Designing an antibody Fv against TsaE

The target is the tRNA threonylcarbamoyladenosine biosynthesis protein TsaE, from Bacteria candidate phyla.

Target sequence: MPDKRELNKIITNSPEETVGVGKKIASRLKSGDIIYLYGELGSGKTVLVKGICQGLGVKEDVTSSSFVIATEYKGKILVSHIDLYRLDKGDIAELPIDEYILQDGITLIEWADRINNRYKEGLCIKINIIGTNKREFIFENFRD

Starting Fv, with its heavy chain (HC) and light chain (LC) each numbered sequentially: VH: QVQLQESGPGLVKPSETLSLTCTVSGFSRSINAIHWVRQAPGKGLEWLGVIDFKRQTAYNTPFTSRLTISVDTSKNQFSLKLSSVTAADTAVYYCARQDRKGLYHWGQGTLVTVSS VL: EIVLTQSPDFQSVTPKEKVTITCRASQSGSSPVHWYQQKPDQSPKLLIKHDDTLESGIPSRFSGSGSGTDFTLTINSLEAEDAATYYCQQQSNNHVTFGQGTKLEIK

Computed backbone of the complex, before any changes:
């Protein structure tokens, strides 16, 4: 796979297609990668994370609900899944985010707009709602 | 390094309310999910409930009517109150911090005896 | 709610023996099983997460396996310091469940 970053756009018409996009993303990931996910509530961020995790061999159910902001899954490599949805400004200021980032695994961050500093240093996926079951995925900083 | 310490009275009379505090240290202000687990003498671990950093709670079904878990985030102090206690509530009570690895950080536990 | 049933409840074992502890979940699920060791008068200690992943600092004689409803903890060549009670644990939909425990004693 070439290391050049490339802006890509993919449109999906169902949650099943979004899972498929996640599996494609997984085949392009390397140890230490951080993926920043952006999109409104209901845009499909967690569905995409499920697809990525499935592509990495995670057998465990991937959900958006948790008592903690970070969950760890075991696939062929470890996956750290961070969901910042429930955090406000005060919570963010005290968040030890670096403790949840894997150097020898994959880190997935939902609601990444809540941690502005991280946007420029990782792989970015924007998810836009463009119809009832239609989603648009915009990729930045990916190696191709 | 995260440390948890349970505190409270060692003896509680039947029908009264058991009150415990768990103090979490080792971070300045951390976002935690804190579980309470108890162990009757010679018995296994029994999960009581959890409170997360936004004060969302879940309780084990037998305890839903008697158990309250709360937090004072300014002091990193978590509280457990169990009302209407009986001798069956005699146990070592633990608090444990959930991180992504599971219940990795446990307090040392505190024995509460319910006796008249 | 998921019930975790361990077997055996108690086992008297000889050093260097291979020991297998089982944990059976009442429902098939995708939730991982974690294993804890509790030595006398101590708090539980996480040994194995995600069915089979050994925690840092835990001796390699410990291993985990299983899927679906059937999970095992194996101690290859048991050592005297392994005398303890072992618990399996799952978390599902706002609830945590522990197995009833398996106590190992050295003969």
């Amino acid at each position: 796979m070439p290391d050049k970053r490339e802006l890509n756009k993919i449109i999906t018409n169902s949650p099943e297609e979004t899972v498929g996009v996640g599996k494609k993303i997984a085949s392009r990931l390397k140890s230490g990668d951080i993926i920043y996910l952006y999109g409104e509530l209901g845009s499909g961020k967690t569905v995409l994370v499920k697809g990525i995790c499935q592509g990495l061999g995670v057998k465990e159910d991937v959900t958006s609900s948790s008592f903690v902001i970070a969950t760890e899954y075991k696939g062929k490599i470890l996956v750290s899944h961070i969901d910042l949805y429930r955090l406000d400004k005060g919570d963010i200021a005290e968040l030890p985010i670096d403790e949840y980032i894997l150097q020898d695994g994959i880190t997935l961050i939902e609601w990444a707009d809540r941690i502005n500093n991280r946007y420029k240093e990782g792989l970015c996926i924007k998810i836009n709602i463009i119809g009832t079951n239609k989603r648009e995925f915009i990729f930045e900083n990916f190696r191709d | 390094q995260v440390q948890l310490q349970e505190s409270g009275p060692g003896l509680v009379k039947p029908s009264e309310t058991l009150s415990l505090t768990c103090t979490v240290s080792g971070f300045s202000r951390s976002i935690n999910a804190i579980h309470w687990v108890r162990q009757a003498p010679g018995k296994g671990l029994e999960w009581l409930g959890v409170i997360d950093f936004k004060r969302q709670t879940a309780y084990n079904t037998p305890f839903t009517s008697r158990l309250t878990i709360s937090v004072d985030t300014s002091k990193n102090q978590f509280s457990l109150k169990l009302s209407s206690v009986t001798a069956a509530d005699t146990a070592v009570y633990y608090c444990a911090r959930q991180d992504r690895k599971g219940l990795y950080h446990w307090g040392q536990g505190t024995l509460v005896t319910v006796s008249s | 709610e998921i019930v975790l049933t361990q077997s055996p409840d108690f086992q008297s074992v000889t050093p260097k023996e291979k020991v297998t502890i089982t944990c059976r979940a009442s429902q098939s699920g995708s939730s991982p099983v974690h294993w804890y060791q509790q030595k006398p008068d101590q708090s539980p200690k996480l040994l194995i997460k995600h069915d089979d992943t050994l925690e840092s600092g835990i001796p390699s004689r410990f291993s985990g396996s299983g899927s679906g409803t059937d999970f095992t903890l194996t101690i290859n060549s048991l050592e005297a310091e392994d005398a303890a009670t072992y618990y399996c644990q799952q978390q599902s939909n706002n609830h945590v469940t522990f197995g009833q425990g398996t106590k190992l004693e050295i003969k």

All structures here are predictions, and every effect on binding is estimated by scoring the modelled interface rather than by measurement.

(1) What does HC Ser28→Leu/Asp99→Gly, in CDR-H1 and CDR-H3, do to the starting design? Result: It is predicted to boost binding and becomes the parent sequence. Neither original residue has a steady contact. HC Leu28 lies against target Glu94, Leu95 and Pro96, a partly nonpolar patch, while HC Gly99 only grazes target Val68 and Ala70. Nearby, HC Arg100 gains a backbone hydrogen bond to target Thr71 and HC Lys101 meets target Glu72, although HC Lys54 loses its salt bridge to target Asp88. Either added packing or a more flexible CDR-H3 could account for the gain.

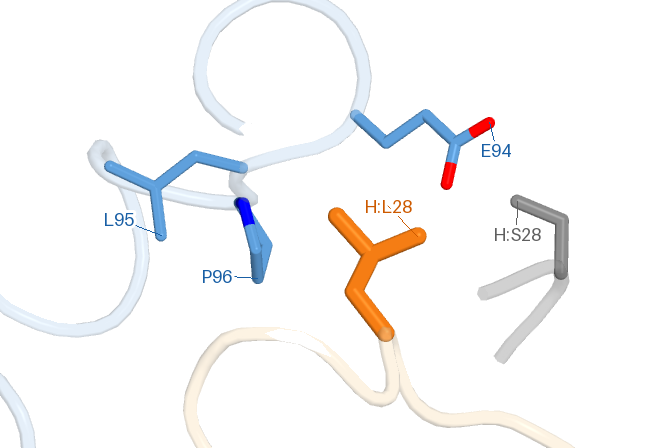
HC Ser28→Leu near target Glu94, Leu95 and Pro96, with the old binder laid onto the new pose, the old side chain gray, the new one orange and target residues blue. In every panel, a dashed line is a polar contact in that particular model; a bond that most other predictions lack is treated as absent in the text.

(2) How does HC Asn32→Tyr in CDR-H1 fare? Result: It scores far below the parent sequence and is dropped. HC Asn32 only brushes target Phe67, yet with tyrosine the complex cannot be modelled with confidence. The site may lack room for an aromatic ring, but there are no reliable contacts to confirm this.

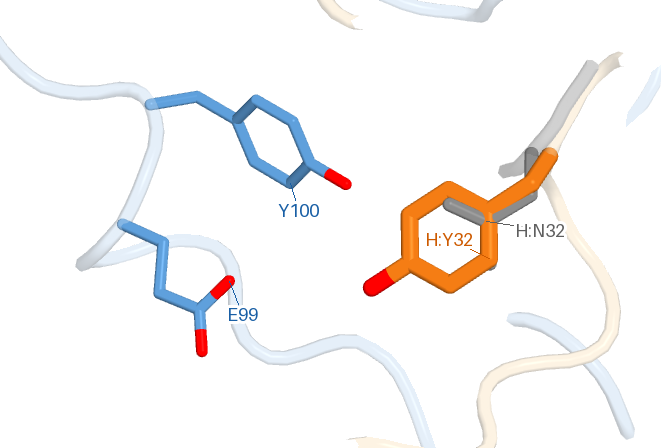
HC Asn32→Tyr, shown with target Glu99 and Tyr100.

(3) What follows from HC Asp52→Gly/Gln98→Phe, in CDR-H2 and CDR-H3? Result: The predicted effect is neutral, and the parent sequence stays. Glycine gives up the aspartate's salt bridge to target Arg86 and most of its contact with target Phe67. HC Phe98 rests on target Val68, as the glutamine does. HC Phe53 also reaches that valine, HC Arg100 trades a backbone bond with target Thr71 for one with Glu72, and HC Lys101 loses a salt bridge to target Glu60. The gains and losses may cancel.

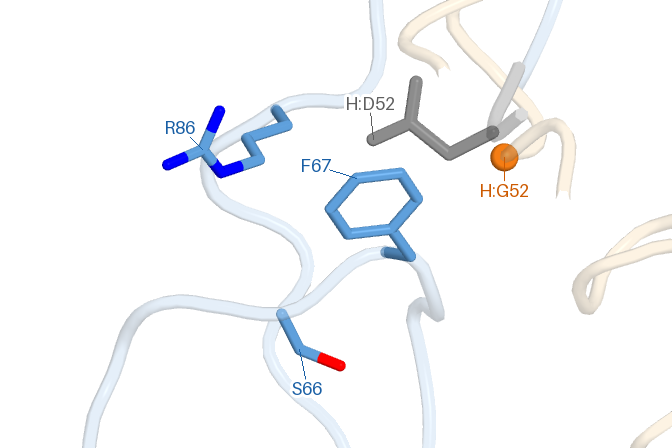
HC Asp52→Gly, shown with target Ser66, Phe67 and Arg86.

(4) What about HC Ile51→Phe/LC Asn94→Pro, in CDR-H2 and CDR-L3? Result: The design underperforms badly in silico and is discarded. In the parent sequence, LC Asn94 sits against target Phe67 and HC Ile51 skims it. The variant has no reliable placement. The larger ring might disturb one loop, or proline might constrain the other, and the two cannot be separated here.

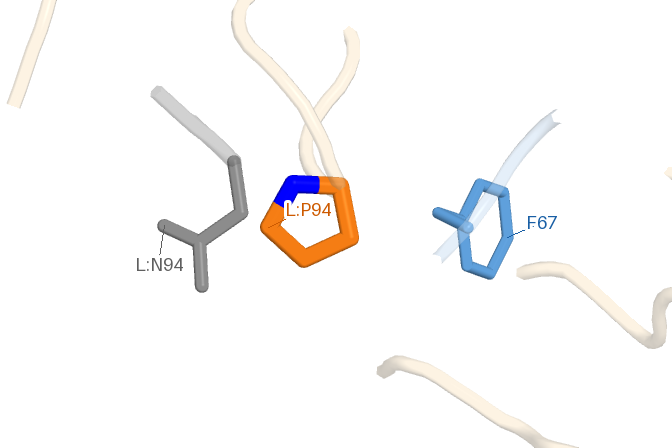
LC Asn94→Pro, shown with target Phe67.

(5) How does HC Leu28→Ser/Lys54→Asn, in CDR-H1 and CDR-H2, compare? Result: It scores about level with the parent sequence and is not kept. Serine reduces the leucine's packing to a faint contact with target Glu94, and HC Phe53 loses target Ile69 and Leu87. In possible compensation, HC Asn54 stays against target Arg86 and adds a hydrogen bond to its backbone, while the backbones of HC Arg100 and target Glu72 pair up.

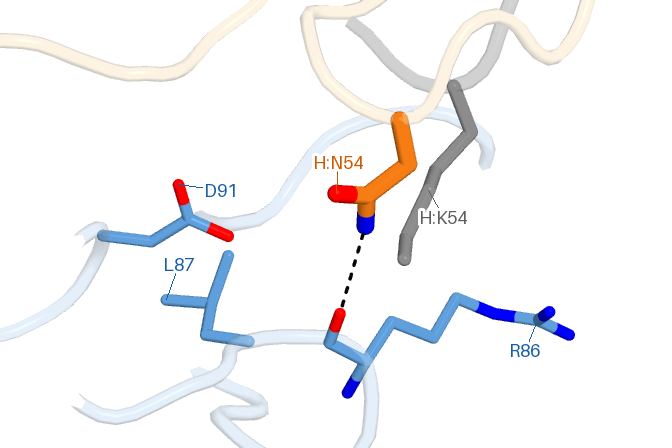
HC Lys54→Asn, shown with target Arg86, Leu87 and Asp91.

(6) What is the effect of HC Arg100→Ser in CDR-H3? Result: Predicted binding is essentially unchanged, and arginine stays. The arginine spans target Ala70, Thr71, Glu72 and Tyr100, with a salt bridge to Glu72 and a hydrogen bond to the Glu99 backbone. Serine reaches only target Thr71 and Glu72, bonding to the latter's backbone. New contacts elsewhere, including a salt bridge from HC Lys54 to target Asp88 and a hydrogen bond from HC Gln56 to the target Ser66 backbone, may make up the difference.

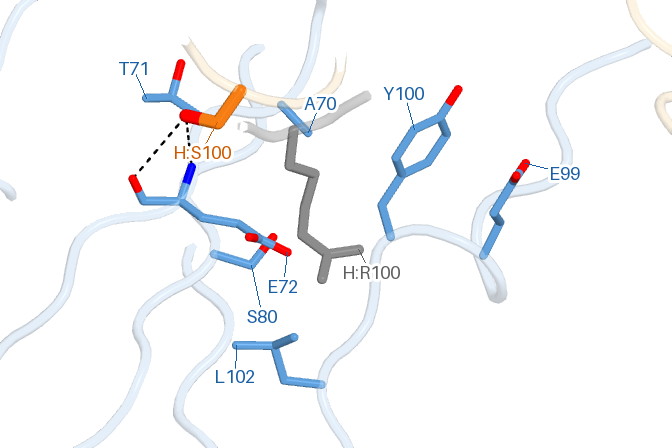
HC Arg100→Ser, shown with target Thr71, Glu72, Glu99, Tyr100 and their neighbours.

(7) What comes of HC Asp52→Asn/Lys54→Glu, both in CDR-H2? Result: The design is superior by the score and becomes the parent sequence. The salt bridge to target Arg86 moves from HC Asp52 to HC Glu54, which replaces a lysine that put one positive charge against another. HC Asn52 keeps the contact with target Phe67 and adds a hydrogen bond to its backbone. HC Arg100 also gains a backbone bond with target Glu72. Better charge matching and the added bonds plausibly help, though neither change is tested alone.

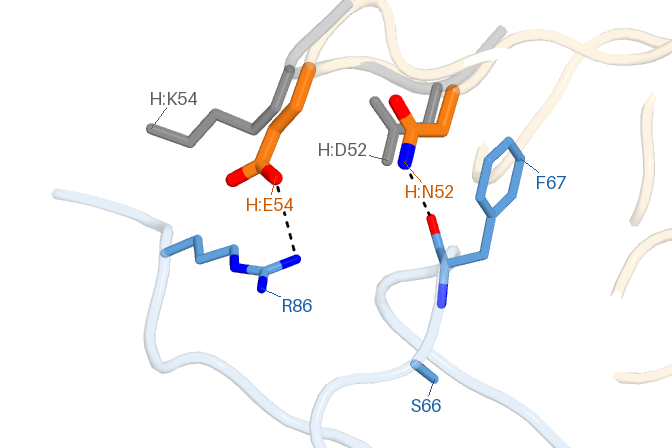
HC Asp52→Asn/Lys54→Glu, shown with target Ser66, Phe67 and Arg86.

(8) How does LC Ser30→Gly in CDR-L1 fare? Result: It performs about equally in silico, and serine is retained. Serine leans on target Glu60, whereas glycine hardly reaches it, suggesting that this small contact contributes little.

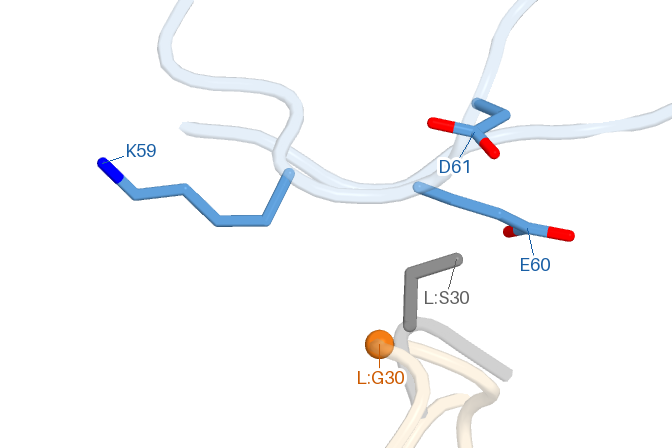
LC Ser30→Gly, shown with target Lys59, Glu60 and Asp61.

(9) What does HC Asn52→Phe/Gln98→Ile do in CDR-H2 and CDR-H3? Result: The predicted effect is strongly negative, and both changes are dropped. In the parent sequence, HC Asn52 bonds to the target Phe67 backbone and HC Gln98 just grazes target Val68. The variant yields no trustworthy complex. A bulky ring unable to replace the asparagine's hydrogen bond is a reasonable suspect, but the branched isoleucine may also contribute.

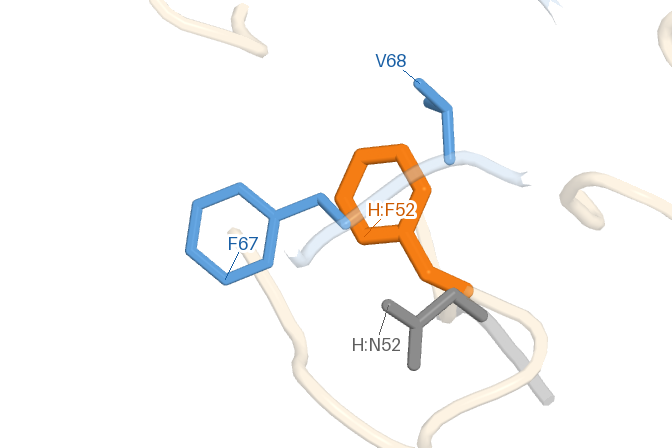
HC Asn52→Phe, shown with target Phe67 and Val68.

(10) What about HC Phe53→Asp/Gln56→Val in CDR-H2? Result: The design is comparable by the score and is not adopted. HC position 53 exchanges nonpolar contact with target Leu87 for a salt bridge to target Arg86, perhaps an even trade. HC Val56 lies against target Phe67, as the glutamine does.

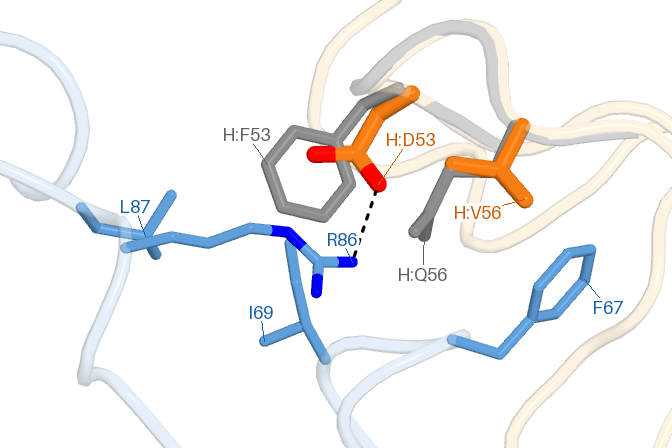
HC Phe53→Asp/Gln56→Val, shown with target Phe67, Ile69, Arg86 and Leu87.

(11) How does HC Asn32→Tyr/Asn52→Asp, in CDR-H1 and CDR-H2, compare? Result: It is far inferior by the score and is discarded. In the parent sequence, HC Asn32 now touches target Val68 and bonds to the backbone of Ile69 and Ala70, while HC Asn52 bonds to that of target Phe67. The variant cannot be placed with confidence. Tyrosine is the likelier cause, since it has the same effect alone in design 2, although an aspartate close to HC Glu54 could add repulsion.

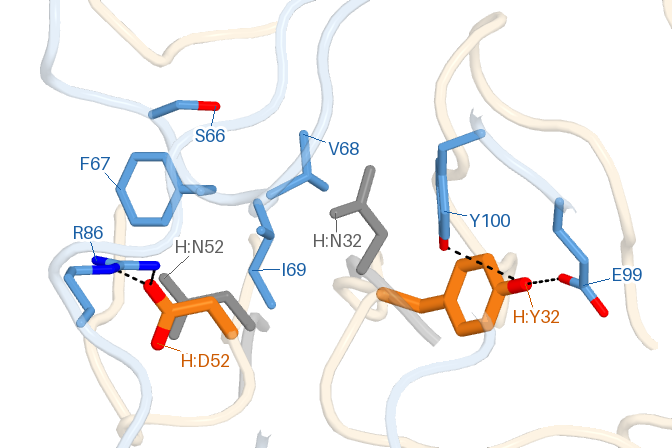
HC Asn32→Tyr/Asn52→Asp, shown with target Phe67, Val68, Ile69, Arg86 and their neighbours.

(12) What is the effect of HC Gln56→Leu in CDR-H2? Result: Predicted binding holds steady, and the parent sequence stays. Both side chains rest against target Phe67. Together with the valine in design 10, this suggests that the contact does not need a polar amide.

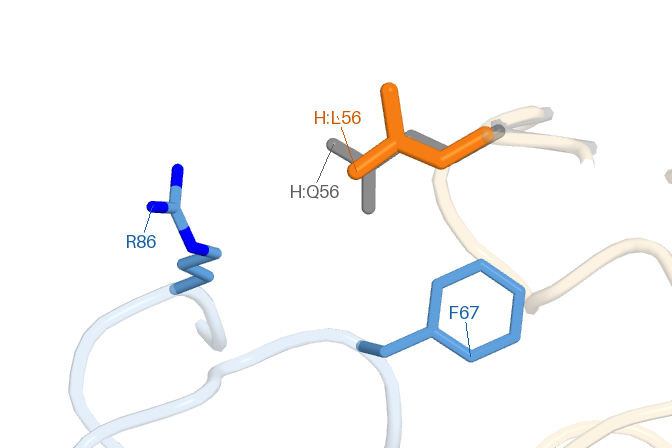
HC Gln56→Leu, shown with target Phe67 and Arg86.

(13) What follows from HC Phe53→Leu/LC Pro32→Ala, in CDR-H2 and CDR-L1? Result: The pair is predicted to diminish binding and is dropped. Leucine loses the phenylalanine's contact with target Leu87 and, unlike the aspartate in design 10, finds no replacement. Alanine keeps little of the proline's contact with target Glu60, and HC Lys101 loses its hydrogen bond to the target Glu72 backbone. Any of these losses could matter.

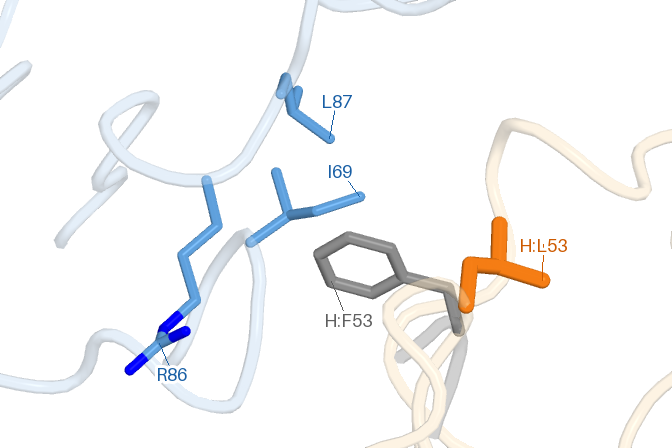
HC Phe53→Leu, shown with target Ile69, Arg86 and Leu87.

(14) How does HC Ile31→Ala in CDR-H1 fare? Result: It outperforms the parent sequence in silico and takes its place. The isoleucine touches target Ile69 and Leu95 in the starting design, but by this stage it has no steady contact, and neither does alanine. The contacts do not explain the gain.

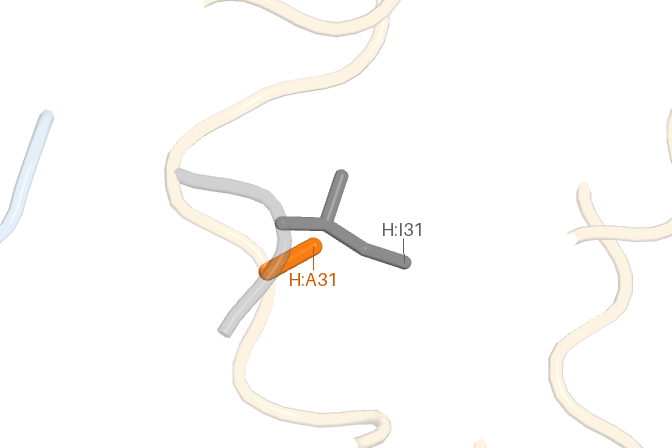
HC Ile31→Ala, with no target residue close enough to be drawn.

(15) What comes of HC Arg29→Leu/Lys101→Asn, in CDR-H1 and CDR-H3? Result: The design scores below the parent sequence and is not kept. Neither residue at HC position 29 steadily engages the target. HC Asn101 preserves the lysine's contacts with target Glu72 but, being neutral, loses the salt bridge to target Glu60. CDR-H1 gains contacts with target Asp91 and Ile69, while HC Asn32 loses its hold on target Val68 and the backbone of Ile69 and Ala70. The lost charge pair and hydrogen bonds may outweigh the additions.

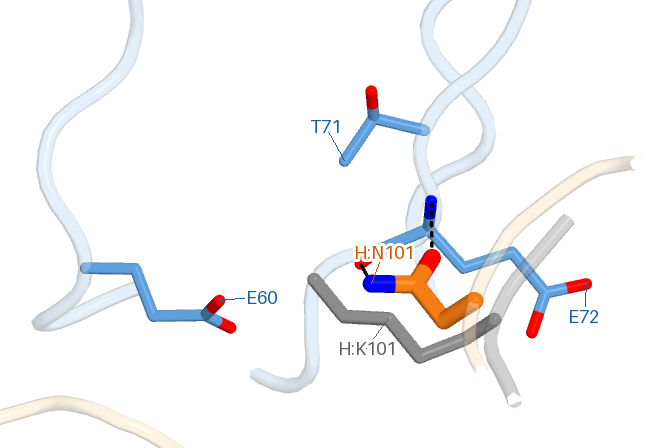
HC Lys101→Asn, shown with target Glu60, Thr71 and Glu72.

(16) What does HC Arg100→Ser in CDR-H3 do to the present parent sequence? Result: The predicted effect is negative, so arginine remains. Serine keeps the backbone pairing with target Glu72 and touches Thr71 and Tyr100. It loses the salt bridge to target Glu72, the hydrogen bonds to Thr71 and Glu99, and the contact with Leu102. No new contacts appear elsewhere, which may be why a change that is neutral in design 6 has a cost here.

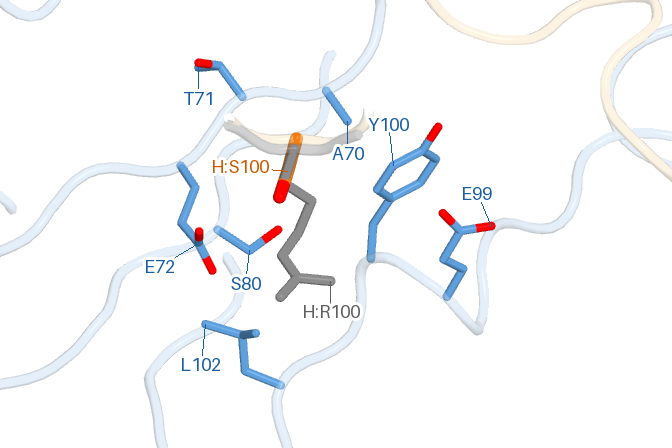
HC Arg100→Ser, shown with target Thr71, Glu72, Glu99, Tyr100, Leu102 and their neighbours.

(17) What about HC Leu28→Ser alone, in CDR-H1? Result: It scores on a par with the parent sequence, which stays. The leucine no longer has a steady contact. Serine meets target Glu94 and bonds to its backbone, and HC Phe27 reaches target Pro96. Leucine therefore seems dispensable in this background, whatever its part in design 1.

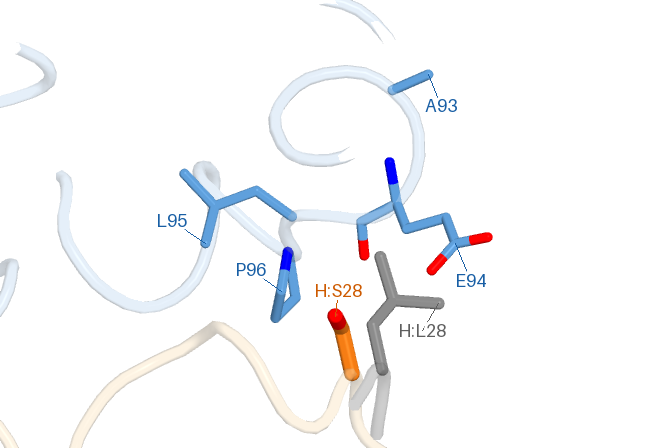
HC Leu28→Ser, shown with target Ala93, Glu94, Leu95 and Pro96.

The best overall is design 14, which carries HC Ser28→Leu/Ile31→Ala/Asp52→Asn/Lys54→Glu/Asp99→Gly with the LC unchanged. It scores far above the starting design, and its interface is predicted with confidence.

Final sequence: VH: QVQLQESGPGLVKPSETLSLTCTVSGFLRSANAIHWVRQAPGKGLEWLGVINFERQTAYNTPFTSRLTISVDTSKNQFSLKLSSVTAADTAVYYCARQGRKGLYHWGQGTLVTVSS VL: EIVLTQSPDFQSVTPKEKVTITCRASQSGSSPVHWYQQKPDQSPKLLIKHDDTLESGIPSRFSGSGSGTDFTLTINSLEAEDAATYYCQQQSNNHVTFGQGTKLEIK

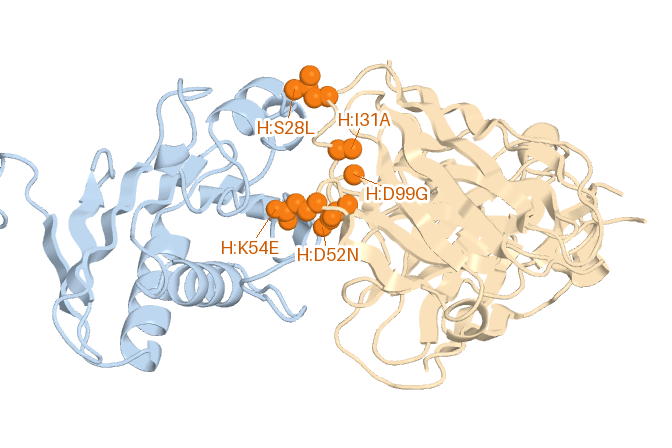
The whole final complex, with the target pale blue, the binder pale orange and side chains that differ from the start as orange spheres.

What does this target want from a binder? The predictions favor small polar side chains that can hydrogen bond to the target backbone from Phe67 to Ala70, as HC Asn32 and Asn52 do. Target Phe67 is further surrounded by HC Val50, HC Gln56 and LC Asn94, while HC Phe53 covers the nonpolar target Ile69 and Leu87.

They also favor complementary charges. Acidic HC Glu54 faces target Arg86, and LC Asp52 faces target Lys74, assisted by LC His50 and Thr53. A basic CDR-H3 suits the target's glutamates: HC Arg97 pairs with target Glu99, HC Lys101 with target Glu60, and HC Arg100, along with framework LC Lys49, with target Glu72. Of these charged positions, only HC 100 is tested alone, and its value depends on the background.

Alanine is preferred to isoleucine at HC 31 for reasons the contacts do not show, and HC 28, HC 56 and LC 30 tolerate the alternatives tried. The predictions argue most clearly against tyrosine at HC 32. On the less certain evidence of paired changes, they also discourage phenylalanine at HC 51 or 52, proline at LC 94, trimming HC Phe53 and LC Pro32 together, and removing the charges at HC 29 and 101 together.